# Side-chain swaps in a minibinder against a Hyphomicrobiales histidine phosphatase family protein

Target sequence: MSRLFLFRHGKAAWAEPGMRDFDRKLDERGREEARAMGHLMKRRGLVPDRVICSTAVRAVETLDAINPSLHLEDVTTYEQNLYATDAPGYLEIASATDFDGDVMLVGHNPMLEDAALALSADGDEASLEHLHMGFRTAGLAIIRFDGPTSTFATDTGYLEAYLTPADA

Starting binder sequence (73 residues): HKLTKKERKLKLLKILRKLRRLYGKAYKAYAEEVLGGSPEDVELENEADVLEAIAFMVSKLTPEQREEFKKLL

Predicted structure:
Amino acid sequence: MSRLFLFRHGKAAWAEPGMRDFDRKLDERGREEARAMGHLMKRRGLVPDRVICSTAVRAVETLDAINPSLHLEDVTTYEQNLYATDAPGYLEIASATDFDGDVMLVGHNPMLEDAALALSADGDEASLEHLHMGFRTAGLAIIRFDGPTSTFATDTGYLEAYLTPADA
Amino acid sequence: HKLTKKERKLKLLKILRKLRRLYGKAYKAYAEEVLGGSPEDVELENEADVLEAIAFMVSKLTPEQREEFKKLL
Repeated sequence: MSRLFLFRHGKAAWAEPGMRDFDRKLDERGREEARAMGHLMKRRGLVPDRVICSTAVRAVETLDAINPSLHLEDVTTYEQNLYATDAPGYLEIASATDFDGDVMLVGHNPMLEDAALALSADGDEASLEHLHMGFRTAGLAIIRFDGPTSTFATDTGYLEAYLTPADA
Repeated sequence: HKLTKKERKLKLLKILRKLRRLYGKAYKAYAEEVLGGSPEDVELENEADVLEAIAFMVSKLTPEQREEFKKLL
């Protein structure tokens, strides 16, 4: 049994003139909400065994904001393709970890929204309803599968939860 | 049966998500060319916004892609 945690970065500031989108930082609200999600995850025991984080500045800052609560530094790798690939690419990155446990991706829409919906064959009814309205910044989807991460596939997961800062 | 605003938006969002999943380049073009931003920053507030996105994306499809998409509706 394994779980996929899909974590969207916190709200980002608009790019200043000459700034690359890649370099956009979290705004104040985004930092506060990411920190709140770290507290929520710790309080509920939602701690991944491995983390793969986009190299985009706002994703790295989001992970940095949860780490005072979760201390995931030693299980984190950074993956540039989470910034540039598509939803099938997200699935491929997660499944390549090939172990029996929980992996978190810290990444971007629309890839997270599309991946979460494609993977979730069934789930908690309220969570599915909320996810279908959109995957918000600092949102966290938790999807359970009946095998190791290598078996992650479309329509094989169960959406256990879709959590947002409102749940913190 | 008379659909609420929420139900109409959700129905259109399902269509948009199918288009976006299949034709991500068209969605990226919508975000960049129409909205002047990043695909991840797109916020579609109401059904008119969602319909605009769908119409733009369909306009970027080849005739073959349009026929393929129609089969999925």

The site on this histidine phosphatase family protein had two parts. Binder helix 1 lay across a helical surface, where the target's acidic Glu113 and Asp114 adjoined Pro110, Leu117, His132 and Met133. A binder loop carrying Glu40 and Asp41 reached a polar pocket formed by target Arg8, His9, Arg58, His108 and Asn109, with Trp14, Asp21 and Arg24 nearby.

All structures and binding outcomes here came from computation, not experiment. Each trial was compared with the parent sequence, the best design up to that point.

## Helix 1 and the helical surface

In trial 1, the swap L16Y was computed to be strongly favorable. Neither leucine nor tyrosine at this helix 1 position made a lasting contact with the target. Elsewhere, binder Asp41 no longer sat near the like-charged target Asp21, but the contacts did not clearly explain so large a gain. Tyr16 was carried forward.

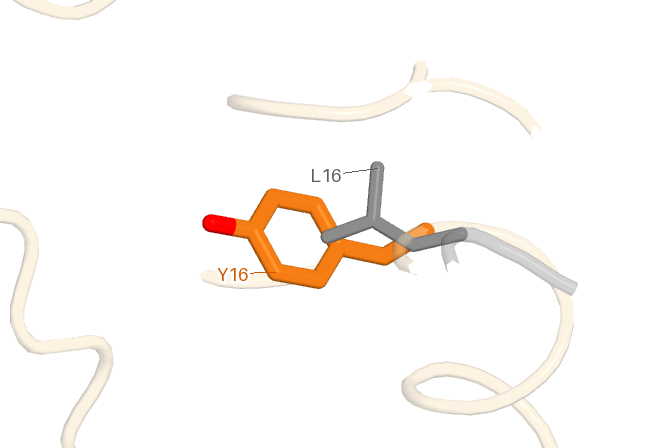
L16Y, with no target residue near enough to draw; close-ups show the old side chain in gray, the new one in orange and target residues in blue. In every panel, a dashed line is a polar contact in that particular model; the discussion ignores those that don't recur across predictions.

Trial 2 paired R17H with S38W and was computed to be strongly unfavorable. In the parent sequence, Arg17 formed a salt bridge with target Glu113, rested against Leu117 and hydrogen-bonded to the His132 backbone, while loop residue Ser38 only grazed target Asp21 and Arg24. The variant could not be placed reliably. Histidine, shorter and mostly neutral, probably could not replace arginine, although the bulky tryptophan may also have interfered.

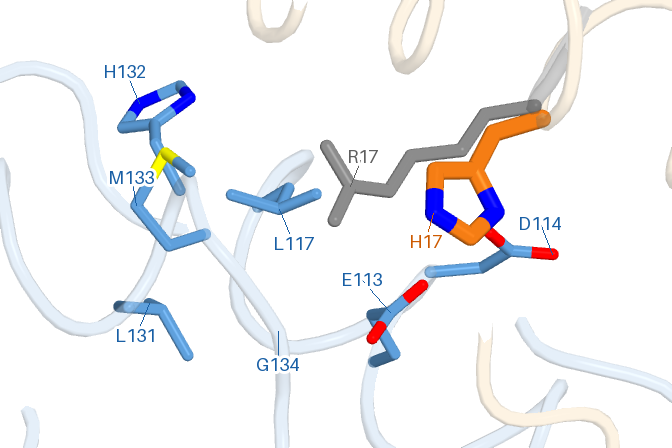
R17H laid onto the parent pose, with target Glu113, Leu117 and His132.

L10Y and R17Y, in trial 3, were also computed to be highly unfavorable. Binder Leu10 had nestled against target His132 and Met133. No dependable pose emerged, but tyrosines might have crowded that patch, and Tyr17 offered no charge for target Glu113.

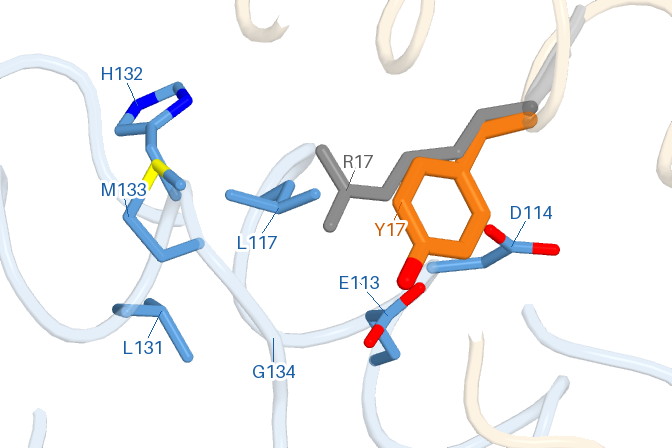
R17Y superimposed on the parent pose, beside target Glu113, His132 and Met133.

Trial 4 combined R17H with D41E, a pair computed to be very unfavorable. The swaps removed the helix 1 arginine and lengthened the loop acid that had paired with target Arg24. The binding geometry was uncertain, though the histidine shared with trial 2 was a plausible cause.

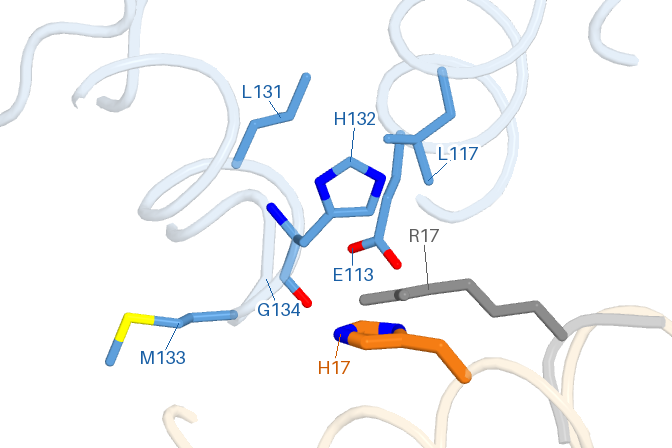
R17H with target Glu113, Leu117 and His132.

## The polar pocket and flanking helices

In trial 5, E40W was computed to be unfavorable. Binder Glu40 had formed a salt bridge with target Arg58 and hydrogen bonds with His9, His108 and, through its own backbone, Arg8. Tryptophan traded these for packing against target Asp21, Tyr83, His108 and Met111, while binder Ser38 gained a hydrogen bond to target Asp21. Bulk apparently compensated poorly for the lost polar network.

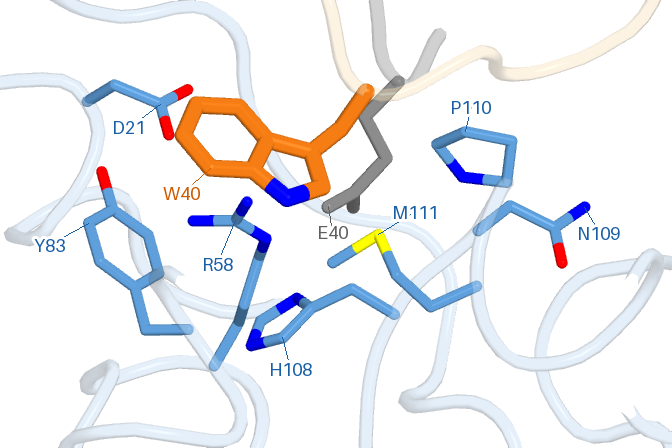
E40W among target Asp21, Arg58, Tyr83, His108 and Met111.

Trial 6 introduced K6N and E40Q, together computed to be strongly favorable. Binder Gln40 kept the backbone bond to target Arg8, hydrogen-bonded to Arg58, His108 and the Tyr83 backbone, and lay against Tyr83, His108 and Asn109. An amide both donates and accepts hydrogen bonds, which may have suited this mixed pocket. In helix 1, Asn6 lost the lysine's salt bridge to target Glu129 and only brushed Met133. Neither swap was tested alone, and both entered the parent sequence.

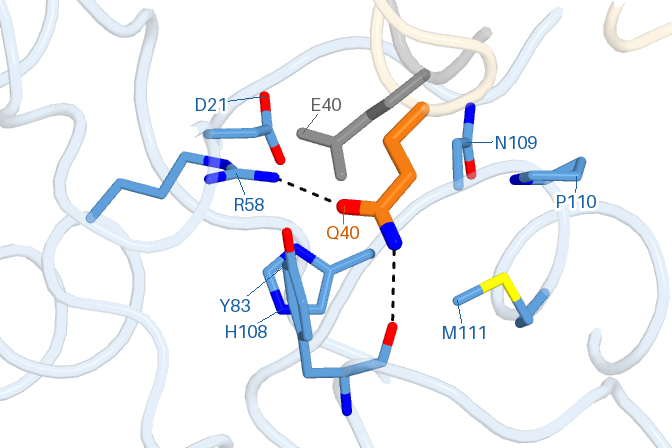
E40Q with target Arg58, Tyr83, His108 and Asn109.

Q40E, A53V and M57A made up trial 7, which was computed to be markedly unfavorable. Binder Ala53 and Met57, in helix 3, had no persistent target contacts, and the variant gave no trustworthy pose. Losing the pocket amide or disturbing the binder's own packing could have been responsible.

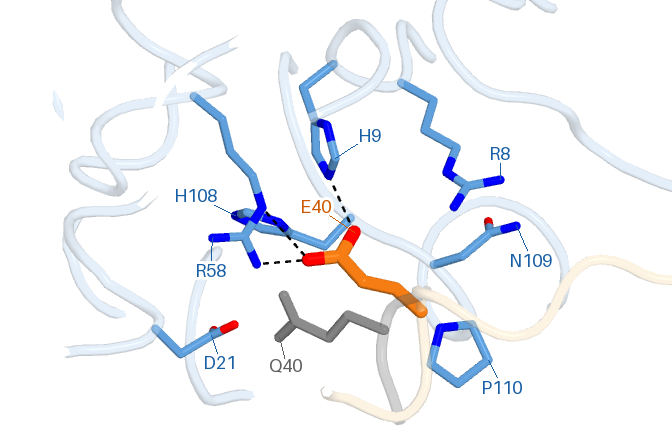
Q40E with target Arg8, His9, Arg58 and His108.

For trial 8, the helix 1 swaps K9W, L10N and R17F were computed to be strongly unfavorable. Binder Lys9 and Leu10 had both leaned on target Met133. The variant's placement was unresolved, but a polar Asn10 would be expected to pack less well, and Phe17 could supply neither of arginine's polar bonds.

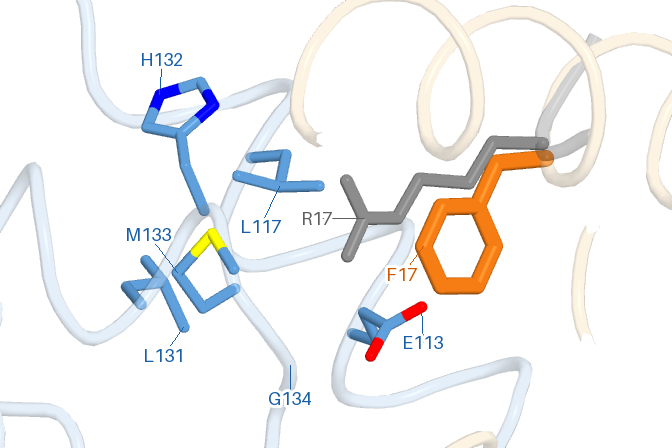
R17F laid onto the parent pose, with target Glu113, Leu117 and His132.

Trial 9, K18L with Q40E, was computed to be unfavorable by a wide margin. Position 18 in helix 1 made no steady target contact either way. Binder Glu40 regained the salt bridge to target Arg58, but lost the Tyr83 and Asn109 contacts and sat near the acidic Asp21. Repulsion and poorer packing may have outweighed the bridge, although Leu18 could have contributed.

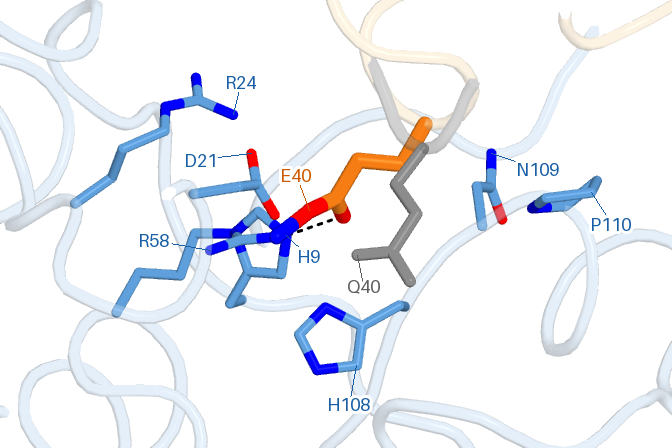
Q40E with target His9, Asp21, Arg58 and His108.

In trial 10, R17L and Y27D were computed to be highly unfavorable. Binder Tyr27, in helix 2, had only skimmed target Pro110. No reliable complex was obtained. Leucine could not pair with target Glu113, and the added aspartate may have been ill suited to the acidic surface.

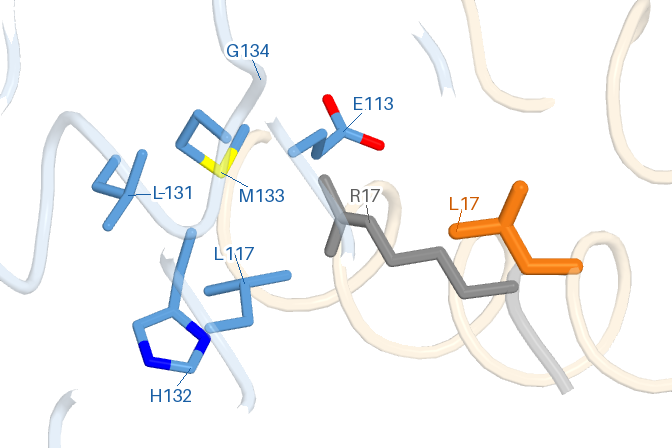
R17L superimposed on the parent pose, beside target Glu113, Leu117 and His132.

## The binder loop and surrounding contacts

Trial 11 brought together L10I, Q40S and D41H, and was computed to be strongly unfavorable. The pose was indeterminate. Serine was probably too short to reproduce glutamine's pocket bonds, histidine could not keep the salt bridge to target Arg24, and isoleucine may have fitted differently against target Met133.

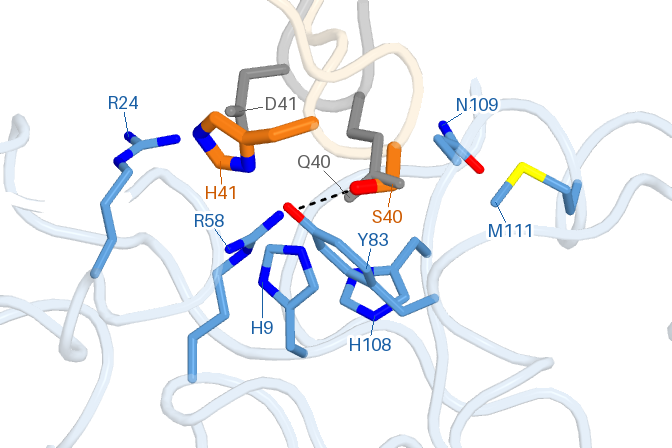
Q40S and D41H with target Arg24, Arg58, Tyr83 and His108.

Q40D, E43K and E52S, in trial 12, were computed to be roughly neutral. Binder Asp40 gave up the target Tyr83 contacts but formed salt bridges with Arg8 and Arg58 and hydrogen bonds with His9, His108 and the Asn109 backbone. Binder Tyr27 also settled against target Pro110. Loop residue Lys43 lost glutamate's bridge to target Arg8, while position 52 in helix 3 stayed out of contact. Gains and losses may have cancelled, and the parent sequence was retained.

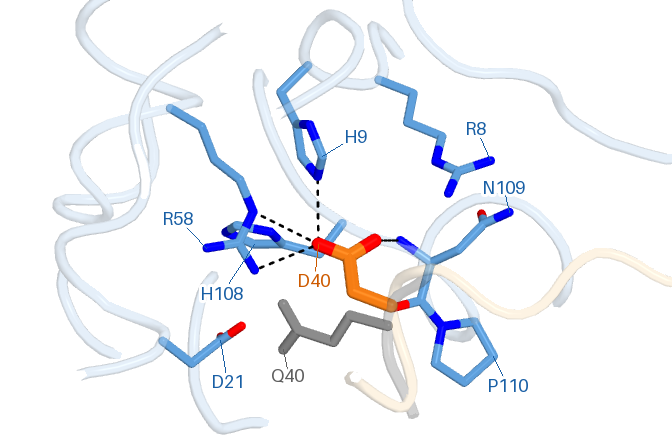
Q40D with target Arg8, His9, Arg58 and Asn109.

In trial 13, N6E, Q40D and E52P were computed to be very unfavorable. Binder Asp40 made similar contacts but lacked the salt bridge to target Arg8, and Glu6, like asparagine, scarcely reached target Met133. Pro52 had no steady target contact, but may have distorted helix 3, since proline lacks a backbone hydrogen-bond donor.

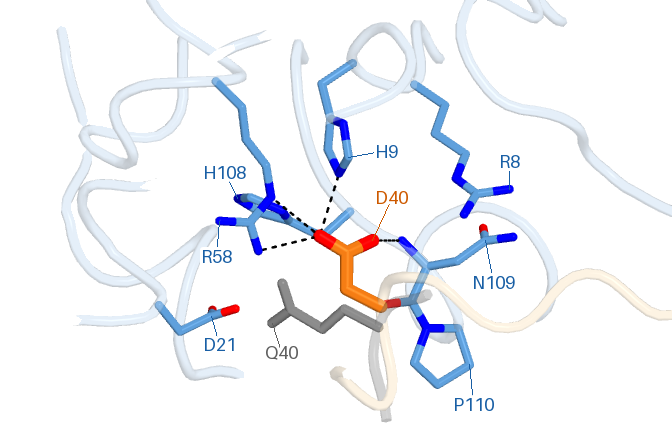
Q40D among target Arg8, Arg58, His108 and Asn109.

Trial 14 tested G37K alone, which was computed to make little difference. Lysine rested on target Trp14, where the loop glycine had made no lasting contact. This packing seemed to add little, and the swap was not kept.

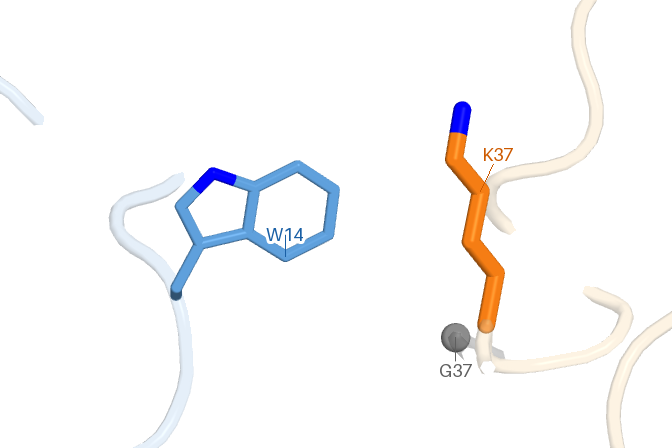
G37K beside target Trp14.

Q40E and E43K, in trial 15, were computed to be strongly unfavorable. They removed the pocket amide and binder Glu43's bridge to target Arg8, and no credible pose resulted. Because trial 12 had tolerated Lys43 alongside Asp40, the longer acid was the likelier problem.

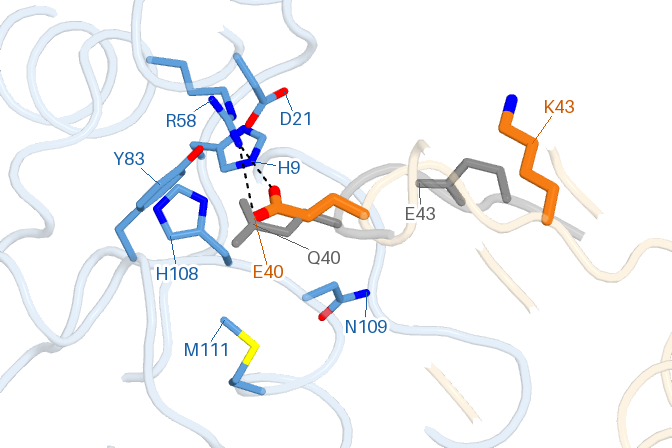
Q40E and E43K with target Asp21, Arg58, Tyr83 and His108.

Trial 16 combined L12A, G37K and Q40D, and was computed to be favorable. Replacing glutamine, binder Asp40 bridged target Arg8 and Arg58 and hydrogen-bonded to His9, His108 and the Asn109 backbone. Binder Lys37 and Tyr27 met target Trp14 and Pro110, respectively, while binder Glu43 lost its salt bridge. Position 12 in helix 1 remained out of contact. The short carboxylate appeared to suit the basic pocket, but similar contacts had brought no net gain in trials 12 and 14, so no single swap could be credited. All three were carried forward.

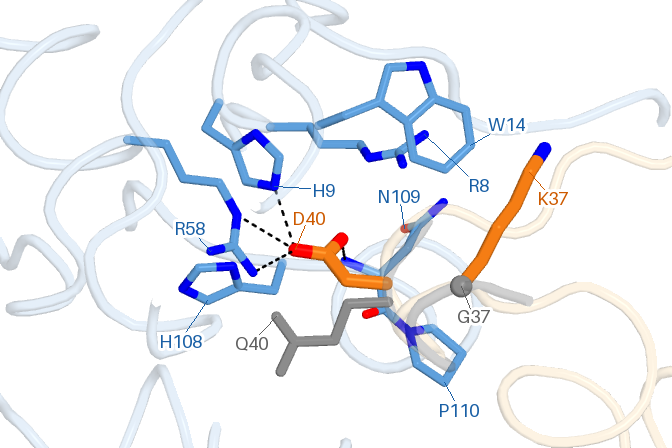
Q40D and G37K with target Arg8, Trp14, Arg58 and His108.

In trial 17, L10Y and R20Y were computed to be highly unfavorable. Binder Arg20, in helix 1, had lain against target Pro110 and paired with Glu113 and Asp114. The variant could not be positioned with confidence; lost charge pairing and crowding near target His132 were both plausible causes.

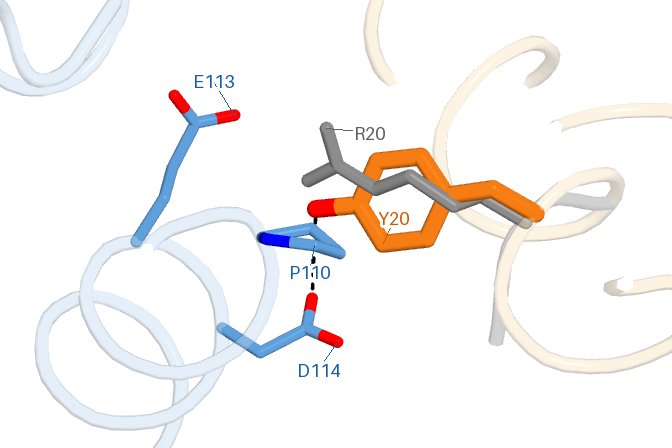
R20Y with target Pro110, Glu113 and Asp114.

## The whole interface

The best design came from trial 16: HKLTKNERKLKALKIYRKLRRLYGKAYKAYAEEVLGKSPDDVELENEADVLEAIAFMVSKLTPEQREEFKKLL

It differed from the start by K6N, L12A, L16Y, G37K and E40D, and was computed to be far more favorable, with a confidently predicted interface.

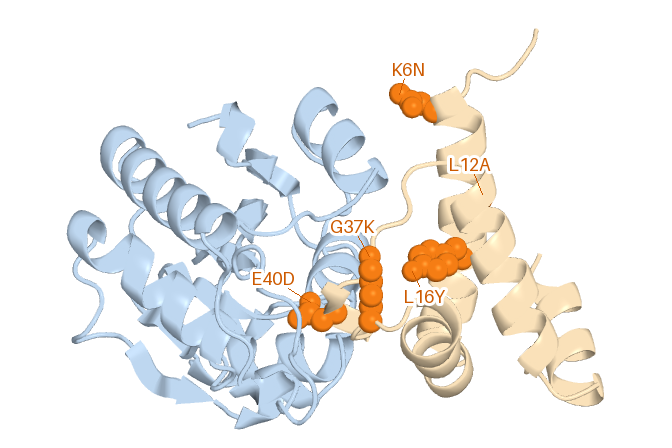
The final complex, with the target in pale blue, the binder in pale orange and side chains that differ from the start as orange spheres.

On helix 1, the predictions favored arginines at positions 17 and 20, facing the target's Glu113 and Asp114 patch, and aliphatic packing from Lys9, Leu10 and Leu13 against target Met133. Every variant that replaced binder Leu10, Arg17 or Arg20 fared much worse, although none was changed alone. Tyrosine was preferred over leucine at position 16 despite making no steady contact.

In the pocket, the predictions favored aspartate or glutamine at binder position 40, bonding to target Arg8, Arg58 and His108. Around it, binder Asp41 paired with target Arg24, and binder Tyr27 covered target Pro110. They argued against tryptophan, and probably glutamate, at position 40, against removing the charged groups at positions 17 and 20, and, more tentatively, against proline within helix 3.